# Editing a minibinder against a CobQ/CobB/MinD/ParA domain protein

The target is a CobQ/CobB/MinD/ParA nucleotide binding domain-containing protein from Actinomycetota.

Target sequence: MTRGTTRHVDHLLLVAEPYFKSMETARRYHHLATDLGIPAVEVVGNKLRPGDEGIVEAFCEANGFTYAATIPHDDAFLEAERLGVAPIDHRPDAPGVGAIVELARRLVPGD

Starting binder: MDDLEALLRYAAEDDLAAGDFDVEDEDGRVFIAVPATRKDAGAFFATLRKAIRRRLEERRRRRRRRR

Folding the sequences together gives this model.
């Protein structure tokens, strides 16, 4: 039976923050994903503040990883969490939300 | 061992919330996101999940209109 319920991952996003332990975890999982044969592995930099620009991207360059997106730190996420709603429903034009929407467009291209 | 199961098992052992985000598109492609931190990134994943699902719905609608 070659068509069982086996699922494979076609695209893995590793969501890293601009600090050492987060980036080391991302490196470990990137290597794991490579060993598993996952065909598309990309890193997203999350919660980046002014002054942190490029930290996660430089980490990716140093390791030969594909860097998919920068998601800025955005208070809209905390506000939405406090209200119990999704950030995109709360402040659809917040910079952090916009960055995630752009990422989604690249992950799911139009025809 | 299937890749999704292996990834989620490793993430669970590291106390990462990897199982909170997996999406399958209409072509059978599987997307997953793993937070590289034990701190909850729930707002990010909720936003990404909804953005991806909205994008997929829009693409499905266009594909139904194009025969």
């Amino acid at each position: 039976m070659t068509r069982g319920t086996t699922r494979h991952v076609d695209h893995l996003l590793l969501v890293a923050e601009p600090y050492f332990k987060s980036m080391e975890t991302a490196r470990r999982y990137h290597h794991l994903a490579t060993d598993l044969g996952i065909p598309a592995v990309e890193v997203v930099g999350n919660k980046l503040r002014p002054g942190d620009e490029g930290i996660v991207e430089a980490f990716c360059e140093a390791n030969g990883f594909t860097y998919a997106a920068t998601i800025p730190h955005d208070d809209a996420f905390l506000e939405a969490e406090r209200l119990g709603v999704a950030p995109i429903d709360h402040r659809p034009d917040a910079p952090g939300v916009g960055a995630i929407v752009e990422l989604a467009r690249r992950l799911v291209p139009g025809d | 061992m299937d890749d999704l199961e292996a990834l989620l098992r490793y993430a669970a052992e590291d106390d990462l919330a990897a199982g909170d985000f997996d999406v399958e598109d209409e072509d059978g492609r599987v997307f997953i996101a793993v937070p590289a931190t034990r701190k909850d990134a729930g707002a990010f994943f909720a936003t990404l999940r909804k953005a991806i699902r909205r994008r997929l719905e829009e693409r499905r609608r266009r594909r139904r209109r194009r025969r």

All structures and changes in binding here come from computation, not measurement.

## Round 1: aspartate 2 to glutamate, aspartate 14 to glutamate, alanine 51 to tyrosine

Following these edits, the binder is predicted to bind far less tightly than the starting design, which remains the current lead. Originally, Asp2 touches target Thr6, Asp14 in the first helix bonds with target Arg28 and Tyr29, and Ala51 in the second helix sits against target Val101. Tyrosine may be too bulky there, but the variant cannot be placed reliably, so the cause stays open.

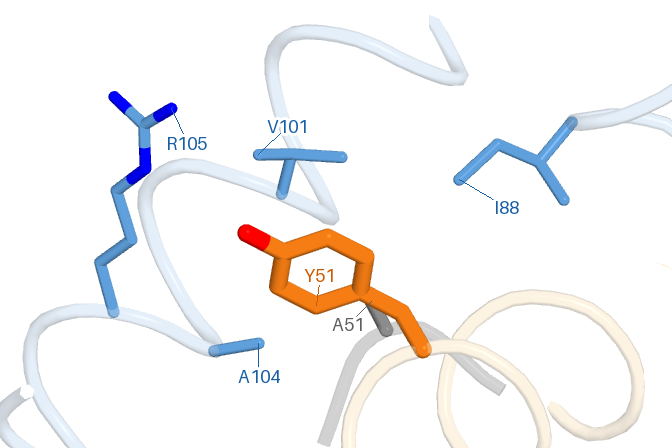
Alanine 51 to tyrosine near target Ile88, Val101 and Arg105, with the old side chain gray, the new one orange and target residues blue. The close-ups each come from a single predicted structure, whose polar contacts are dashed; the description keeps to bonds found in a majority of the models.

## Round 2: aspartate 3 to glutamate, leucine 7 to histidine, isoleucine 32 to leucine

Under these edits, predicted affinity moves downward, so the lead stands. On the binder's pairing strand, Leu32 keeps isoleucine's backbone hydrogen bonds to target His11 and Leu13. The first helix changes more: Glu3 leaves target His8, and His7 gives up target Leu12 and only grazes Tyr29. Losing a hydrophobic anchor plausibly loosens that helix.

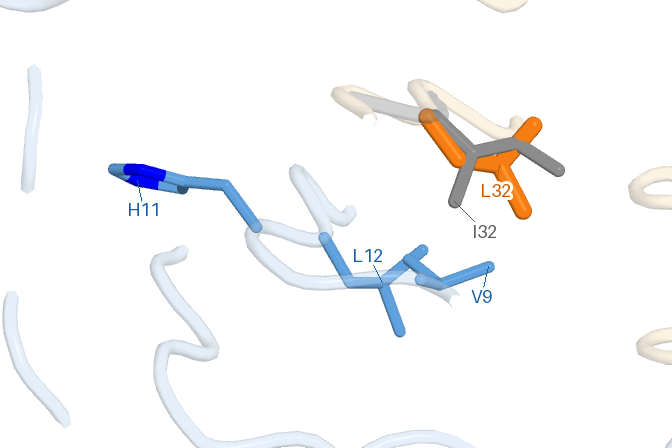
Isoleucine 32 to leucine, with target Val9, His11 and Leu12.

## Round 3: phenylalanine 31 to leucine, alanine 36 to serine, threonine 47 to phenylalanine

Given these edits, the binder is expected to bind worse, and they are dropped. On the strand, Leu31 still meets target His11 and Leu107, and Ser36 adds hydrogen bonds to target Val15 and Ser22. Phe47 reaches beyond threonine's contacts to target Phe77, Pro87, Ile88 and Val101, but its helix neighbors Ala43 and Phe44 lose contacts. The larger ring may displace them.

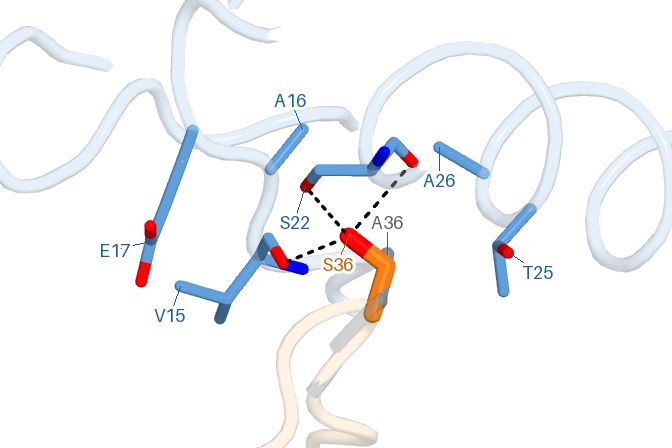
Alanine 36 to serine, with target Val15, Ser22 and Thr25.

## Round 4: aspartate 2 to serine, phenylalanine 44 to valine

Following this pair, modelled binding is weaker, and the lead is unchanged. Ser2 still touches target Thr6. Phe44, in the second helix, fills a mostly hydrophobic patch including target Val15, Ile71 and Ile100, whereas valine reaches only target Phe77. That lost packing is the likelier cause.

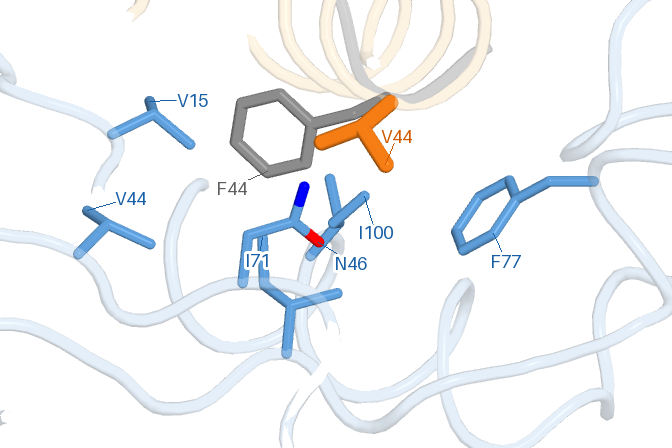
Phenylalanine 44 to valine, with target Val15, Ile71, Phe77 and Ile100.

## Round 5: alanine 11 to tryptophan, aspartate 14 to valine, arginine 54 to isoleucine

Under these edits, computed affinity falls sharply, and none is kept. Trp11 loses alanine's backbone hydrogen bond to target Tyr29, and Val14 cannot replace aspartate's bonds to target Arg28 and Tyr29. Ile54 forfeits the salt bridge to target Asp89. Both helices thus lose polar anchors, which probably contributes.

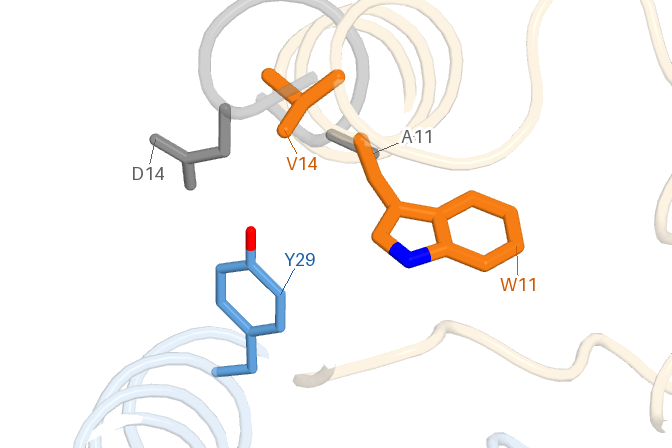
Aspartate 14 to valine and alanine 11 to tryptophan near target Tyr29, with the old binder overlaid on the new pose.

## Round 6: leucine 4 to asparagine, arginine 54 to glutamine, arginine 55 to lysine

With these edits, the binder is expected to bind worse, so the lead stays. Polar Asn4 only skims target Arg7 and Val9, where leucine rests closely. Neutral Gln54 loses the salt bridge to target Asp89. Lys55 keeps its charge but loses the hydrogen bond to the backbone of target Val108, suggesting that arginine's shape also matters.

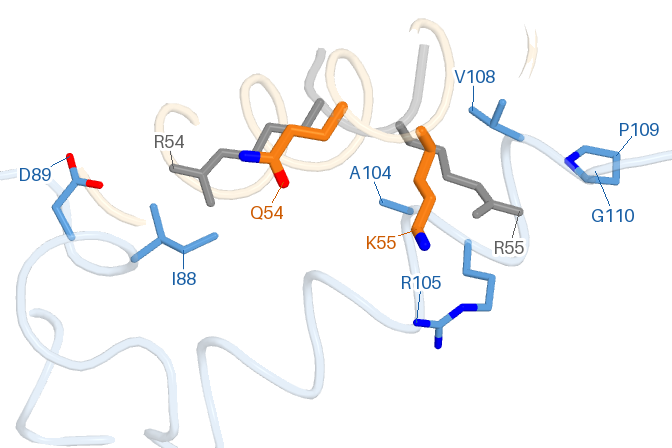
Arginine 55 to lysine and arginine 54 to glutamine, with target Ile88, Asp89, Arg105 and Val108.

## Round 7: leucine 4 to lysine, leucine 48 to aspartate, alanine 51 to arginine

Following these edits, predicted binding is far weaker, and they are discarded. Each puts a charge where the lead uses a nonpolar side chain: Leu4 against target Val9, Leu48 against target Ile100 and Leu103, and Ala51 against target Val101. Burying charges is likely costly, though no dependable pose emerges to confirm it.

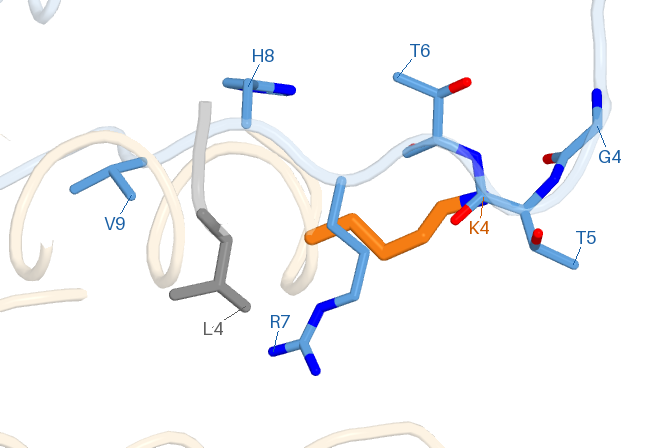
Leucine 4 to lysine near target Arg7 and Val9, with the variant overlaid on the earlier design's pose.

## Round 8: aspartate 14 to phenylalanine, leucine 16 to asparagine

Under this pair, modelled affinity drops steeply, leaving the lead in place. Phe14 finds no stable partner, giving up target Arg28 and Tyr29. In the following loop, Asn16 trades leucine's nonpolar contact with target Tyr29 for a hydrogen bond. Each replacement of Asp14 so far accompanies a large loss, suggesting that its charge and length matter, although none is tested alone.

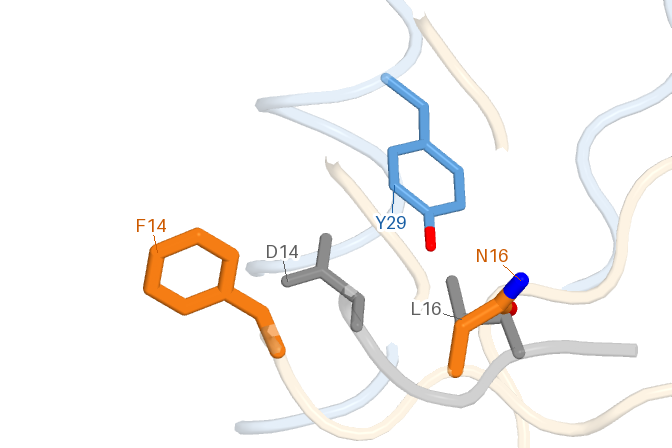
Aspartate 14 to phenylalanine and leucine 16 to asparagine near target Tyr29, with the old binder overlaid on the new pose.

## Round 9: leucine 4 to arginine, phenylalanine 31 to asparagine, alanine 33 to leucine

Given these edits, the binder is expected to bind better, and it becomes the current lead. The pairing strand slips by one residue. Asn31 leaves target Leu107 and takes over binder Val30's backbone bonds to target Asp10 and His11. Position 33, previously marginal, now bonds to the backbone of target His11 and Leu13 and lays its leucine against target Val9 and Leu12.

A larger hydrophobic side chain may favor this alignment, but no edit can be credited individually. Arg4 retains leucine's contacts despite the nearby positive charge of target Arg7, which gains a salt bridge with binder Asp20 and loses one with binder Glu24.

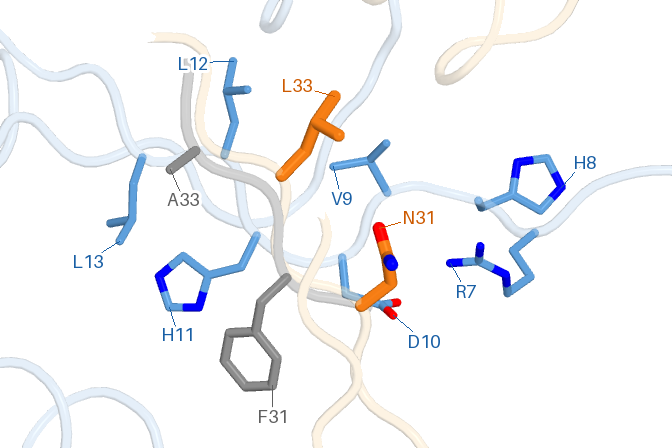
Phenylalanine 31 to asparagine and alanine 33 to leucine, along target Arg7 through Leu13.

## Round 10: arginine 29 to glutamate, leucine 33 to isoleucine, lysine 50 to histidine

Following these edits, the binder is predicted to bind less tightly than the new lead, which stands. Ile33 preserves leucine's contacts. In the loop, Glu29 removes a like charge near target Arg7, yet binder Asp20 loses its salt bridge there. His50 still meets target Ile88 but no longer pairs with Asp89. The lost charge pairs may explain the decline.

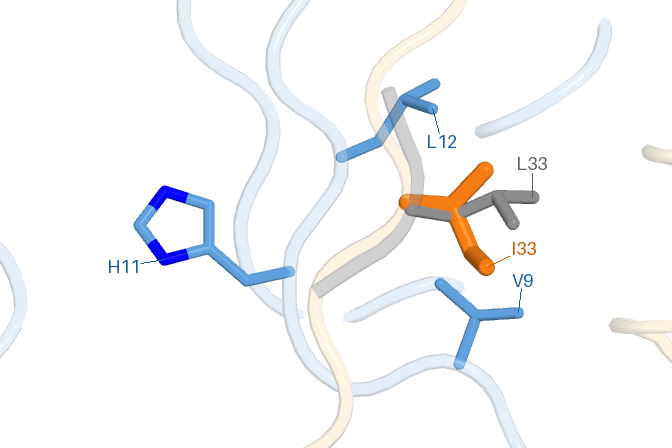
Leucine 33 to isoleucine, with target Val9, His11 and Leu12.

## Round 11: proline 35 to isoleucine, phenylalanine 44 to valine

Under this pair, predicted affinity moves upward, and both edits enter the current lead. Proline touches target Leu12 and Leu14 but has no backbone NH to donate. Ile35 keeps those contacts, reaches target Tyr29 and extends the backbone pairing with target Leu13 and Val15.

Val44 gives up phenylalanine's close fit against target Val15 and Ile100. Since that edit also appears in the weaker variant of round 4, the strand is the likelier source of the gain, though the surroundings now differ and neither edit is isolated.

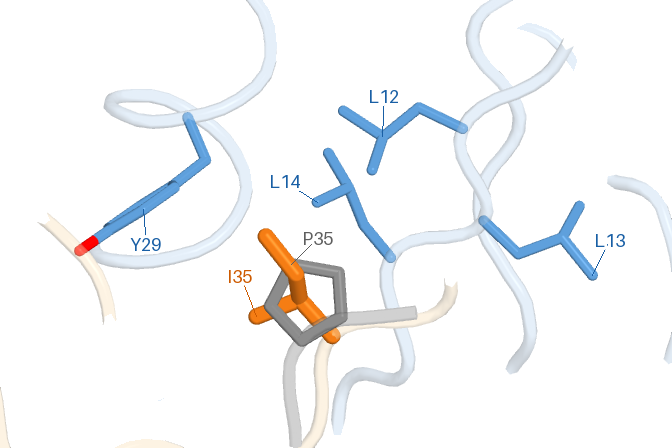
Proline 35 to isoleucine, with target Leu12, Leu13, Leu14 and Tyr29.

## Round 12: tyrosine 10 to tryptophan, arginine 55 to histidine, arginine 59 to valine

With these edits, the binder is expected to bind worse, and they are dropped. Trp10 keeps tyrosine's contacts with target Tyr29 and Leu32, and His55 still bonds to the backbone of target Val108. Val59, late in the second helix, swaps a hydrogen bond to target Pro109 for contact with Gly110. That may cost something, but the contacts give no clear explanation.

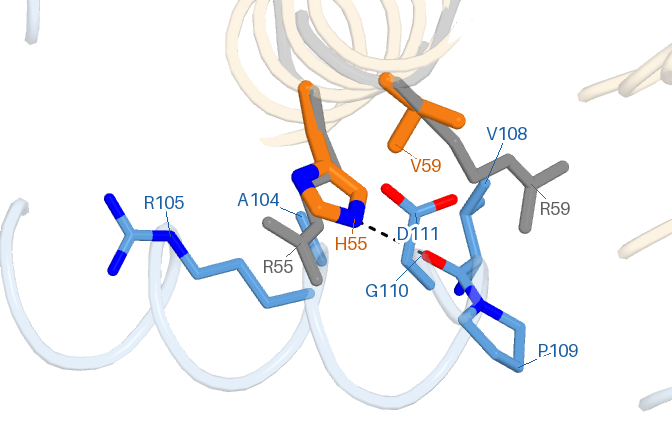
Arginine 55 to histidine and arginine 59 to valine, with target Arg105, Val108, Pro109 and Gly110.

## Round 13: alanine 6 to arginine, isoleucine 52 to valine

Following this pair, modelled binding is about as tight as that of the current lead, which is retained. Arg6 meets target Leu36 as alanine does, perhaps through the nonpolar part of its side chain. The shorter Val52 still reaches target Ala104. Both helices seem to accommodate the pair.

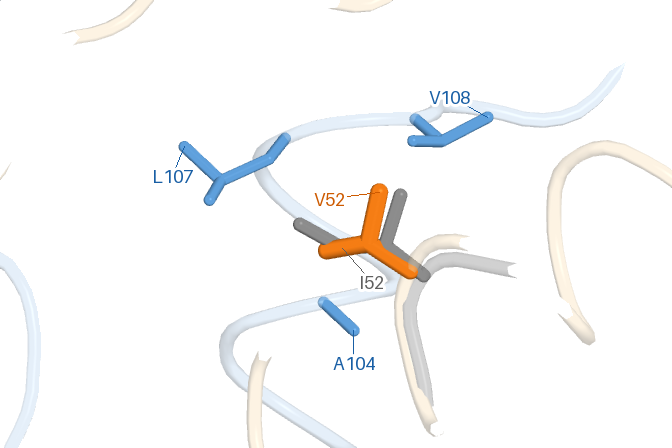
Isoleucine 52 to valine, with target Ala104, Leu107 and Val108.

## Round 14: aspartate 22 to proline, asparagine 31 to aspartate, leucine 48 to isoleucine

Under these edits, computed affinity hardly moves, and the lead stays. Pro22 loses a loop salt bridge to target Arg7, and Ile48 keeps target Ile100 but leaves Ala104. Asp31 brings a like charge near target Asp10 while preserving the backbone pairing, which may matter more than the side chain there.

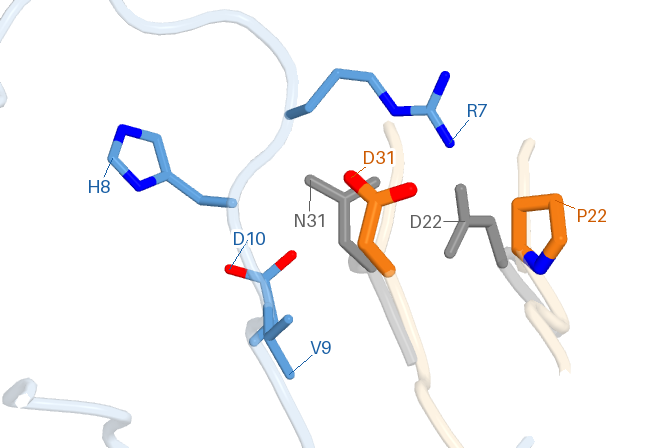
Asparagine 31 to aspartate and aspartate 22 to proline, with target Arg7 through Asp10.

## Round 15: tyrosine 10 to leucine, valine 23 to alanine, arginine 54 to histidine

Given these edits, the binder is expected to bind worse, so none carries forward. Leu10 keeps target Tyr29 but loses Leu32, and Ala23 in the loop scarcely reaches target Val108. His54 loses both target Ile88 and Asp89. All three side chains may simply be too short, and histidine is also mostly uncharged.

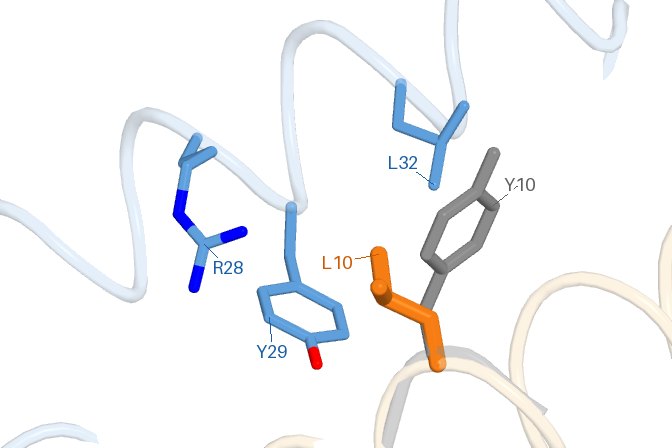
Tyrosine 10 to leucine, with target Arg28, Tyr29 and Leu32.

## Round 16: isoleucine 32 to valine, arginine 55 to threonine

Following this pair, predicted binding is much weaker, and the lead holds. Val32 shifts from target Leu107 to His11 and Leu13, while Thr55 loses the hydrogen bond to target Val108. Binder Leu7 and Asp14 also lose packing, suggesting a disturbance that spreads to the first helix.

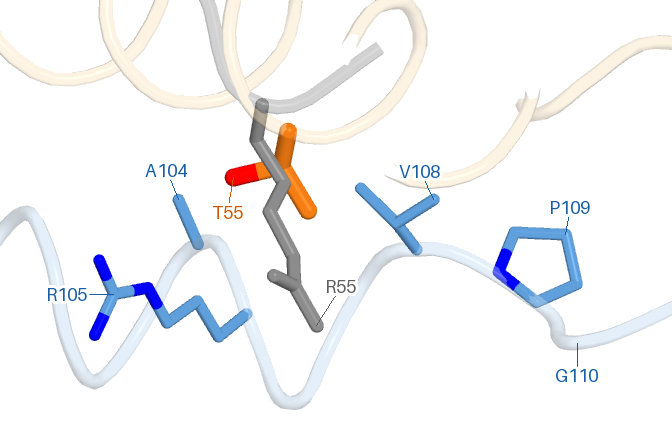
Arginine 55 to threonine, with target Arg105, Val108 and Pro109.

## Round 17: isoleucine 32 to valine, isoleucine 52 to valine

Under these edits, modelled affinity moves downward, and both are discarded. Val52 keeps target Ala104, but Val32 again leaves target Leu107 for Leu13, and the first helix again sheds contacts. Because Val52 is tolerated in round 13, the shorter side chain at position 32 is the likelier cause.

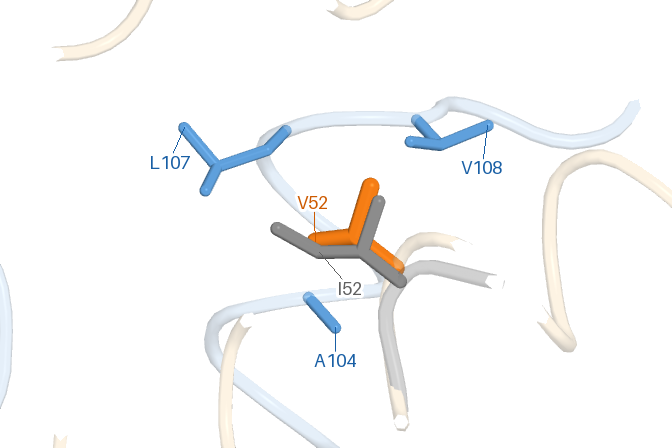
Isoleucine 52 to valine, beside target Ala104, Leu107 and Val108.

## The final design and what the target wants

The best design comes from round 11 and is predicted to bind far better than the start. It carries leucine 4 to arginine, phenylalanine 31 to asparagine, alanine 33 to leucine, proline 35 to isoleucine and phenylalanine 44 to valine.

Final binder: MDDREALLRYAAEDDLAAGDFDVEDEDGRVNILVIATRKDAGAVFATLRKAIRRRLEERRRRRRRRR

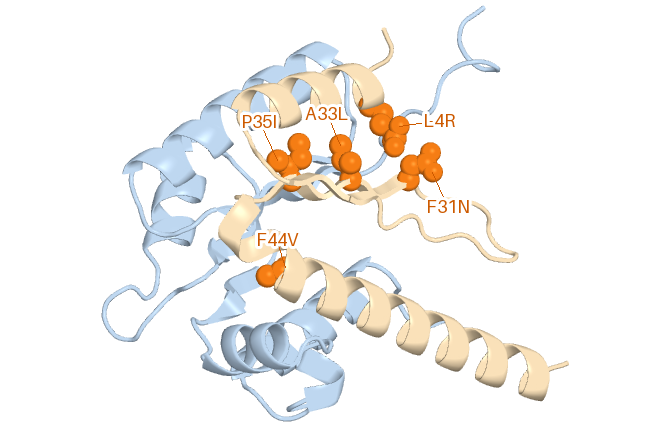
The final complex, with the target pale blue, the binder pale orange and side chains that differ from the start as orange spheres.

The predictions favor a binder strand whose positions 31, 33 and 35 pair with the target backbone from Asp10 to Val15. Sizeable aliphatic side chains suit positions 33 and 35, around target Leu12, and isoleucine suits position 32, against target Leu107.

In the first helix, they favor hydrophobic Leu7, Tyr10 against target Tyr29 and Leu32, and Asp14 facing target Arg28 and Tyr29. In the second, they favor an aliphatic residue at 48, a small one at 51, Lys50 and Arg54 beside target Asp89, and arginines at 55 and 59 reaching the target backbone.

Since edits always come in groups, these preferences are inferences. The predictions argue against proline within the paired strand, charges facing target Ile100 and Val101, and giving up the salt bridges to target Arg28 and Asp89.